# Nanobody mutants against a helix-turn-helix protein

The target is the helix-turn-helix type 11 domain-containing protein from Bacteroidales bacterium Barb6.

Target sequence: MKLLEKLERMHRIHKLIKLEATGTPEEFAERLNLKRRQVYNILNELRDIGADIQYNTVSRTYYYKNDFDMEIRIGKYSR

Starting nanobody, numbered sequentially: QVQLQESGGGLVQAGGSLRLSCAASGNTDALDDVGWYRQAPGKEREFVAAILDGGIAFYADSVKGRFTISRDNAKNTVYLQMNSLKPEDTAVYYCASVDLDYWGQGTQVTVSS

This is the structural model for those sequences.
């Protein structure tokens, strides 16, 4: 899998967590058309860069417990 | 100052349809990543649908197949098309933006049996 595809996937997961719009772990994987292992790996990568990701069993969603945000800029370096 | 404005709610019979709109005043980036949520009296707010930049849509299981979220870039508006409405869809519906942490004032949807 190319690096750009992985970064786009991570950013999409980030946005769904920020929206509290993931569903259960199984639903999240299905909505993304990913295996559960791929989703868990990306959650752990987000945790490695400072995200405090928790799961709310009542609202059935992952969410950020801390004020975590990320911005990914992808483009040509021109110098 | 950016505000989100929901519209399109109302009273409808079960089996009917409504289309909700979410429009942003001010910053047009507020609608790049948008979620719809609803809250019935005495219940917790729940997720309904989201649309992300690029047009990818996600739905709660309770509305999948009945609701469709979409974005009209020319009008800078996000829509929630609600078909086959049920009394349990009765709630105040809100839109919210990921990037700007803004919520609308809400629009009431009432579905009579």
């Amino acid at each position: 899998m190319k690096l750009l595809e992985k970064l786009e996937r991570m950013h999409r997961i980030h946005k769904l967590i920020k929206l509290e719009a993931t569903g259960t772990p199984e639903e999240f994987a299905e909505r993304l058309n990913l295996k559960r292992r791929q989703v868990y790996n990306i959650l752990n990568e987000l945790r490695d860069i400072g995200a405090d990701i928790q799961y709310n069993t009542v609202s059935r969603t992952y969410y950020y417990k801390n004020d975590f945000d990320m911005e990914i800029r992808i483009g040509k370096y021109s110098r | 100052q950016v505000q989100l404005q929901e519209s399109g709610g109302g009273l409808v019979q079960a089996g009917g349809s409504l289309r909700l709109s979410c429009a942003a005043s001010g910053n047009t980036d507020a609608l790049d990543d948008v979620g719809w949520y609803r809250q019935a009296p005495g219940k917790e707010r729940e997720f309904v649908a989201a649309i992300l930049d690029g047009g990818i849509a996600f739905y709660a299981d309770s509305v999948k197949g009945r609701f469709t979220i979409s974005r009209d870039n020319a009008k800078n508006t996000v829509y929630l098309q609600m078909n086959s409405l049920k009394p349990e869809d009765t709630a105040v519906y809100y839109c919210a933006s990921v990037d700007l942490d803004y919520w609308g004032q809400g629009t009431q949807v009432t579905v009579s049996s």

Every structure and effect described here is predicted, and none comes from measurement.

## CDR2 and the loops around target Leu19

Mutant: Ile56Glu, Phe58Met, Ala96Ile; predicted classification: affinity-reducing. In the starting template, Phe58 of CDR2 rests against target Arg12, Leu16, Arg31 and Leu32, while Ile56 grazes target Arg12 and Ala96 grazes target Leu19. The mutant cannot be placed reliably. Losing the flat ring may matter, but the mutations are not separated. The template stays.

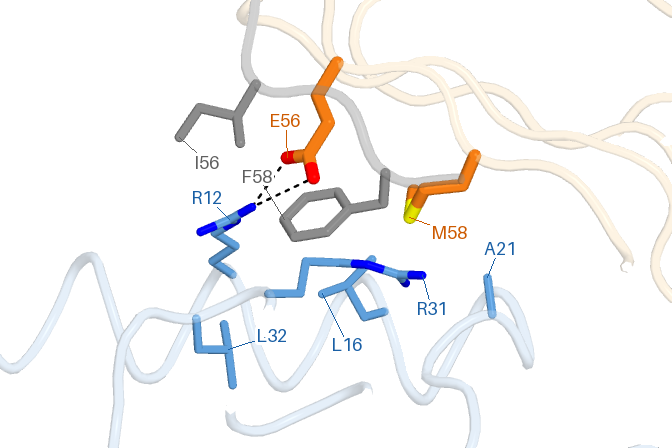
Phe58Met and Ile56Glu, old side chains gray and new ones orange, with target residues including Arg12, Leu16 and Arg31 in blue. The close-ups each come from a single predicted structure, whose polar contacts are dashed; the text follows the consensus of the predictions, so the two can differ.

Flagging Tyr59Gln and Ala96Phe: predicted to be looser than the template, and set aside. Tyr59 hydrogen-bonds to target Arg31 through its own backbone, which glutamine could also do. Crowding by Phe96 near target Leu19 is therefore plausible, though the new contacts are uncertain.

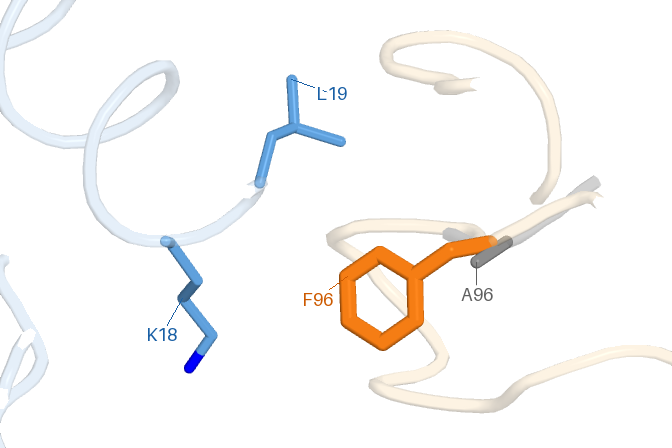
Ala96Phe with target Lys18 and Leu19.

Introduced into the binder, Ile56Val and Phe58Arg give a computed affinity that is compromised. No dependable complex emerges. Arg58 would bring positive charge to where the ring meets target Arg12 and Arg31, so repulsion may contribute. Neither mutation is kept.

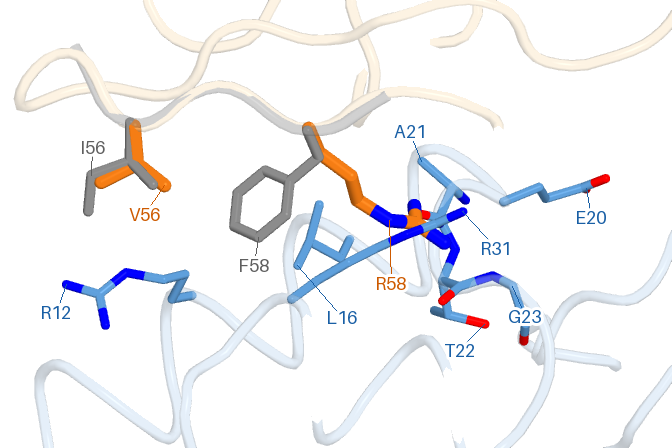
Phe58Arg and Ile56Val laid onto the template's pose, with target Arg12, Leu16 and Arg31.

The next entry is Asp29Ser with Asp99Asn. Predicted verdict: neutral for binding. Neither aspartate has a lasting contact, nor does Ser29, and Asn99 only brushes target Lys18 and Asp69. The two charges seem to contribute little here, and the template is unchanged.

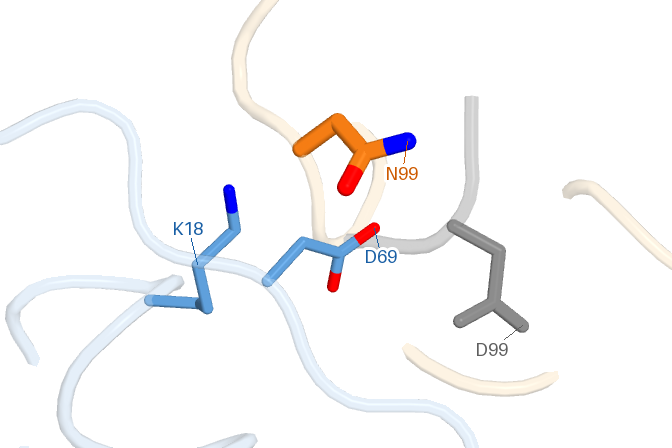
Asp99Asn with target Lys18 and Asp69, the old binder laid onto the new pose.

The model suggests that Gly35Trp with Phe58Tyr leaves affinity lower than before. Gly35 lies just within reach of target Leu19, where an indole may not fit. Without a trustworthy pose, that effect cannot be told apart from the new hydroxyl at 58. The mutant is dropped.

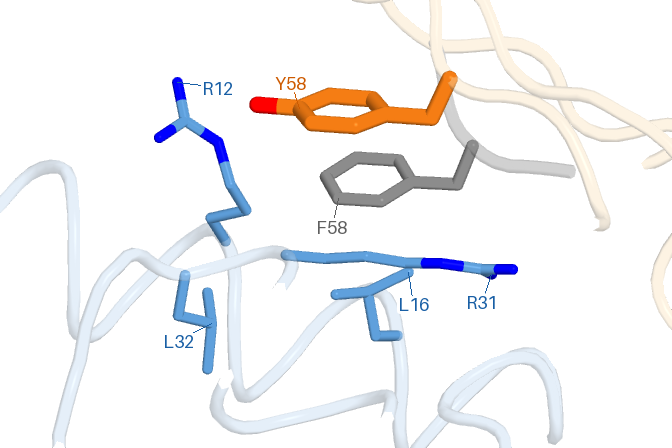
Phe58Tyr with target Arg12, Leu16, Arg31 and Leu32.

Val34Ser, Phe58Arg and Val98Gln are expected to leave the binder holding the target less tightly. Val34 skims target Leu19, and Val98 lies against target Lys18 and Leu19. Making these and the ring at 58 polar may cost hydrophobic packing, although the mutant's placement is unresolved. The template stands.

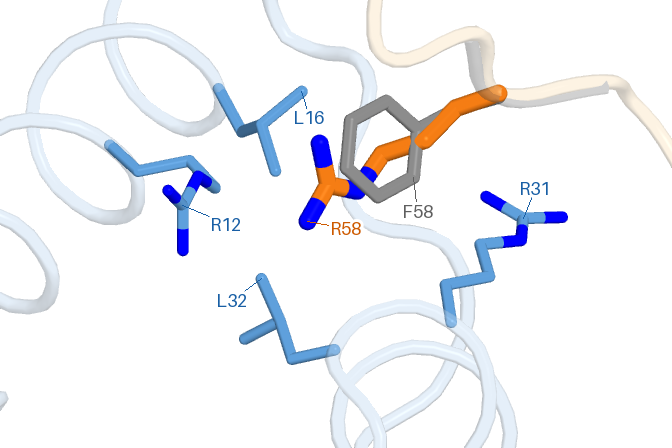
Phe58Arg laid onto the template's pose, with target Arg12, Leu16, Arg31 and Leu32.

Mutant: Val34Tyr, Leu52Lys, Asp99Trp; predicted classification: affinity-reducing. Leu52 sits against target Arg12 and Lys15, unfriendly neighbours for a lysine, and the other mutations add bulk. Charge or crowding could explain why no convincing pose appears. Nothing carries forward.

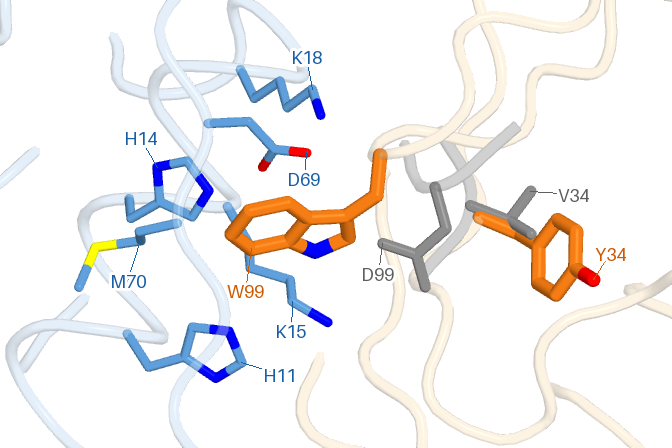
Asp99Trp and Val34Tyr laid onto the template's pose, with target His14, Lys15, Lys18 and Asp69.

Flagging Thr28Ser, Val34Ala and Phe58Tyr: predicted to be tighter than the template. Position 28 remains without a steady partner, and Ala34 grazes target Leu19 as valine did. Tyr58 keeps target Leu16 and Arg31 but loses the packing on Arg12 and Leu32. A ring with a polar tip may suit this mix of leucine and arginine, but the contacts do not explain the gain. This mutant becomes the template.

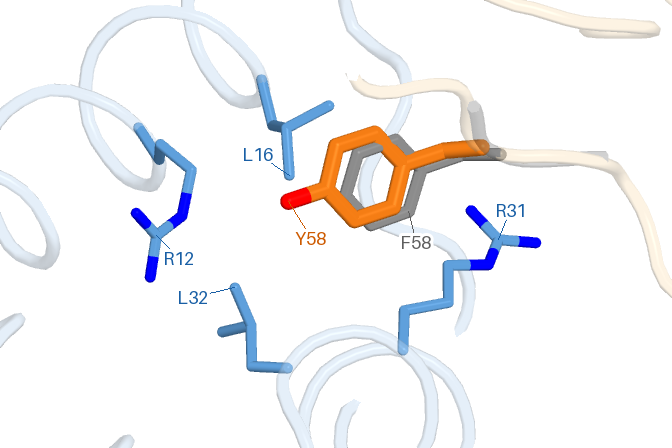
Phe58Tyr with target Arg12, Leu16, Arg31 and Leu32.

## CDR3 beside target Lys18, and the ring at 58

Introduced together, Gly35Trp, Val98Tyr and Leu100Tyr give a modelled affinity that is severely compromised. In the template, Val98 covers target Lys18 and Leu19, and Leu100 covers target Leu19 and Glu20. Three aromatics converging on that leucine may overfill the site, but there is no reliable structure to check. The mutant is discarded.

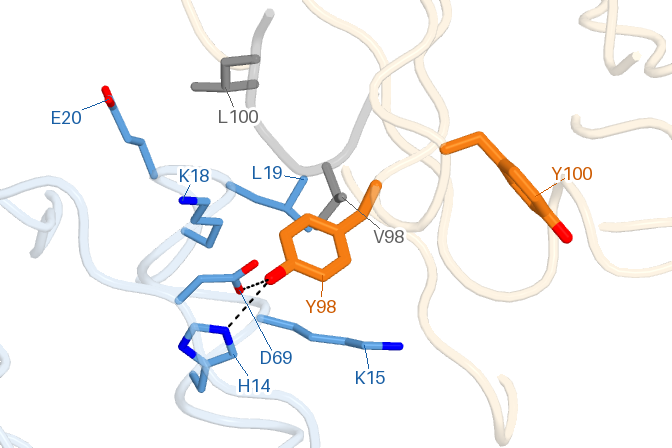
Val98Tyr and Leu100Tyr with target Lys18, Leu19 and Glu20.

Change: Val98Trp, Asp99Glu, Leu100Asp. Predicted verdict: strongly destabilizing for binding, so the template stays. Asp99 now forms a salt bridge with target Lys18, which glutamate might preserve. Asp100, however, would replace hydrophobic packing with a like charge beside target Glu20, and Trp98 may be too large. The new contacts remain unknown.

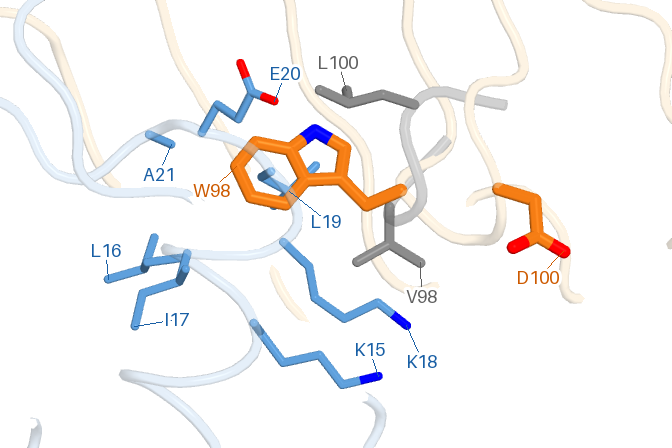
Val98Trp and Leu100Asp laid onto the template's pose, with target Lys15 through Ala21.

The model suggests that Ala50Trp, Tyr58Phe and Asp99Trp leave affinity far lower than before. Ala50 lightly touches target Leu19 and Ala21, perhaps with little room to grow. The mutant also gives up the hydroxyl at 58 and the acid paired with target Lys18. It finds no clear pose and is dropped.

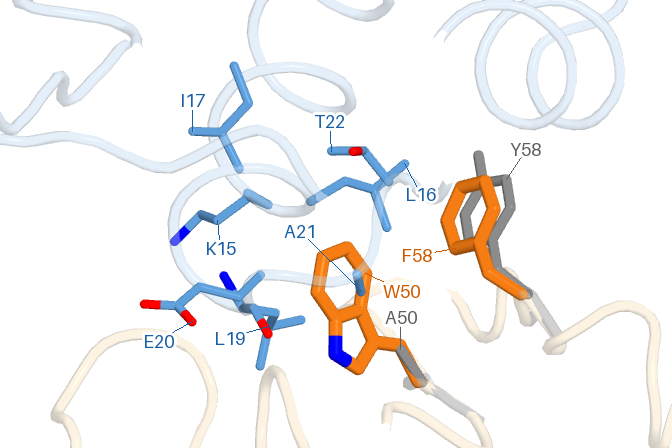
Tyr58Phe and Ala50Trp laid onto the template's pose, with target Lys15 through Thr22.

Tyr58Phe, Val98Ile and Leu100Tyr are expected to leave the binder attached much less tightly. Although the mutations look mild, both CDR3 side chains against target Leu19 grow. Crowding or the missing hydroxyl at 58 could be responsible, but the pose is too uncertain to say. The template is retained.

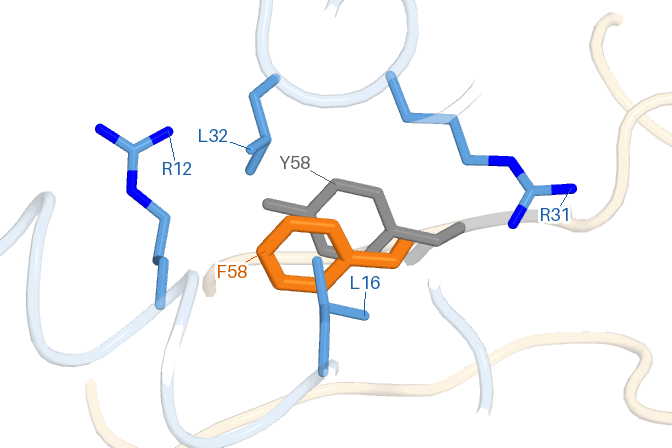
Tyr58Phe with target Arg12, Leu16, Arg31 and Leu32.

## Charges along CDR2 and CDR3

Mutant: Ile56Asp, Asp99Gly, Asp101Arg; predicted classification: affinity-enhancing. Asp56 only grazes target Arg12, as isoleucine did, but brings a complementary charge. Gly99 trades the salt bridge for faint contact with target Lys18 and Leu19, and position 101 has no steady partner in either form.

Elsewhere, Leu52 gains packing on target Leu16, Phe47 leaves target Arg31, and Asp61 is no longer near the like charge of target Glu30. The binder may be settling into a better fit, with no single mutation demonstrably responsible. All three enter the template.

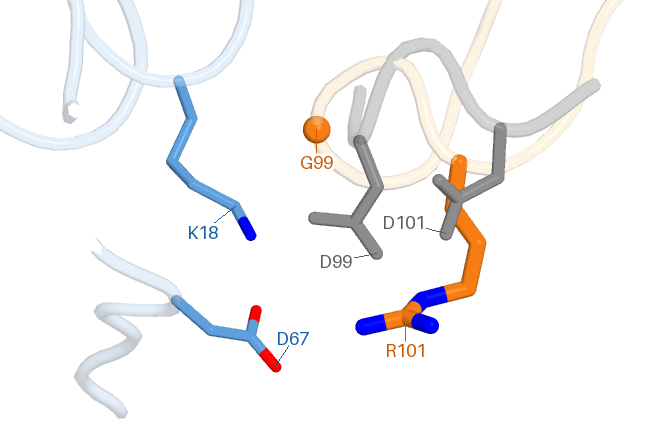
Asp99Gly and Asp101Arg with target Lys18 and Asp67.

Flagging Ser28Thr, Gly99Asn and Arg101Asp: predicted to be looser than the template, and not kept. Asn99 loses glycine's light contacts, positions 28 and 101 remain unengaged, and Val98 gains packing on target Leu19. These shifts hardly explain the loss, which may involve loop shape.

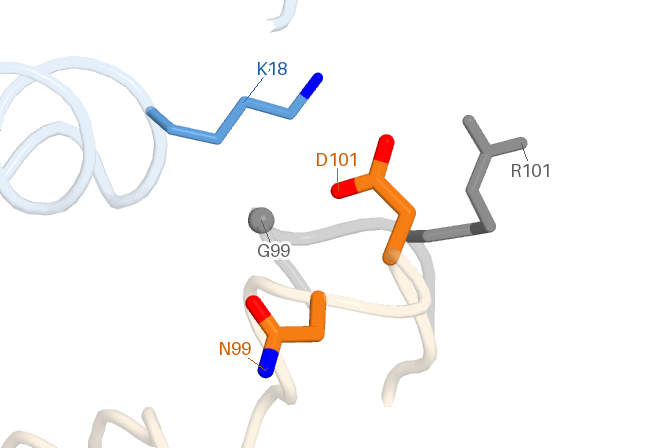
Gly99Asn and Arg101Asp with target Lys18, the old binder laid onto the new pose.

## The loops facing target Lys15, Lys18 and Arg31

Introduced into the binder, Asp33Tyr, Tyr58Trp and Tyr59Asp give a computed affinity that is greatly reduced. Tyr33 lies against target Lys15 and Leu19 but loses aspartate's salt bridge to that lysine, which now pairs with binder Asp53. Trp58 adds target Leu32 to the ring's contacts, and Asp59 keeps the backbone hydrogen bond to target Arg31. The wider packing may fail to repay the lost Asp33 charge, though any of the mutations could contribute. The template stays.

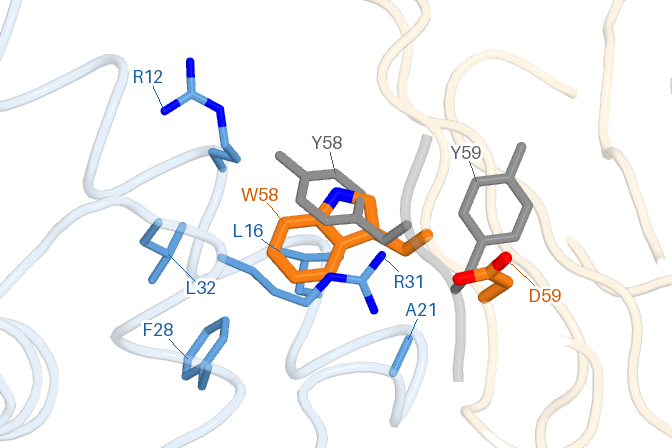
Tyr58Trp and Tyr59Asp with target Arg12, Leu16, Arg31 and Leu32.

Change: Asp29Ser, Val98Ala. Predicted verdict: stabilizing for binding. Neither position holds a steady contact before or after, so the contacts offer no explanation. Asp29Ser was part of a neutral pair earlier, which hints at a benefit from the smaller Ala98, but that was on another template. Both mutations are adopted.

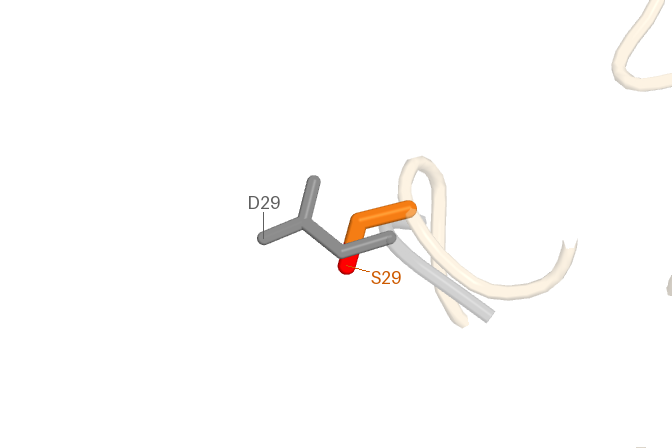
Asp29Ser, with no target residue close enough to draw.

Tyr58Phe with Gly99Asp is expected to leave the binder holding the target less tightly. Either ring meets target Arg12, Leu16 and Arg31, and Asp99 gains packing and a salt bridge with target Lys18. Losing the hydroxyl or glycine's backbone freedom may outweigh that ion pair. The template is unchanged.

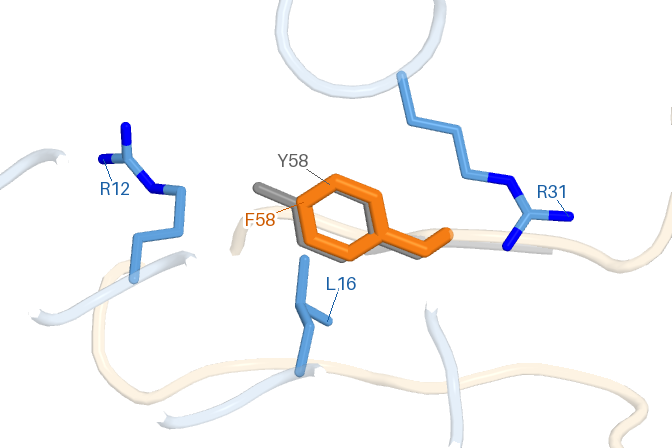
Tyr58Phe with target Arg12, Leu16 and Arg31.

## The whole interface

The best design carries Thr28Ser, Asp29Ser, Val34Ala, Ile56Asp, Phe58Tyr, Val98Ala, Asp99Gly and Asp101Arg. It is predicted to bind far better than the start, with moderate confidence in its interface.

Final sequence: QVQLQESGGGLVQAGGSLRLSCAASGNSSALDDAGWYRQAPGKEREFVAAILDGGDAYYADSVKGRFTISRDNAKNTVYLQMNSLKPEDTAVYYCASAGLRYWGQGTQVTVSS

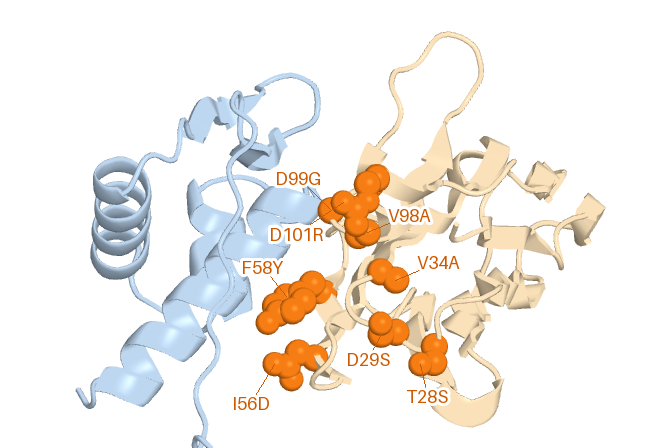
The final complex, target pale blue and binder pale orange, with side chains that differ from the start as orange spheres.

The predictions favor acids facing the target's basic helix: Asp33 and Asp53 pair with target Lys15, and Asp56 with target Arg12. Beside them, aliphatic Leu52 covers target Lys15 and Leu16, aromatic Tyr58 spans target Arg12, Leu16 and Arg31, and Leu100 meets target Leu19 and Glu20. Every mutant that replaces Tyr58 or Leu100 fares worse, though always with other mutations present.

Hydrogen bonds join Tyr37 to the backbone of target Leu19, and the Tyr59 backbone to target Arg31. Framework Phe47 and Glu44 rest on target Ala21 and Val58 respectively, while Asp61 remains close to the like charge of target Glu27.

The predictions also favor small residues at binder positions 34, 35, 50, 96, 98 and 99, even at the cost of a salt bridge to target Lys18. As far as combined mutations can show, they disfavor added bulk around target Leu19, positive charge at binder positions 52 and 58, and an acid at 100.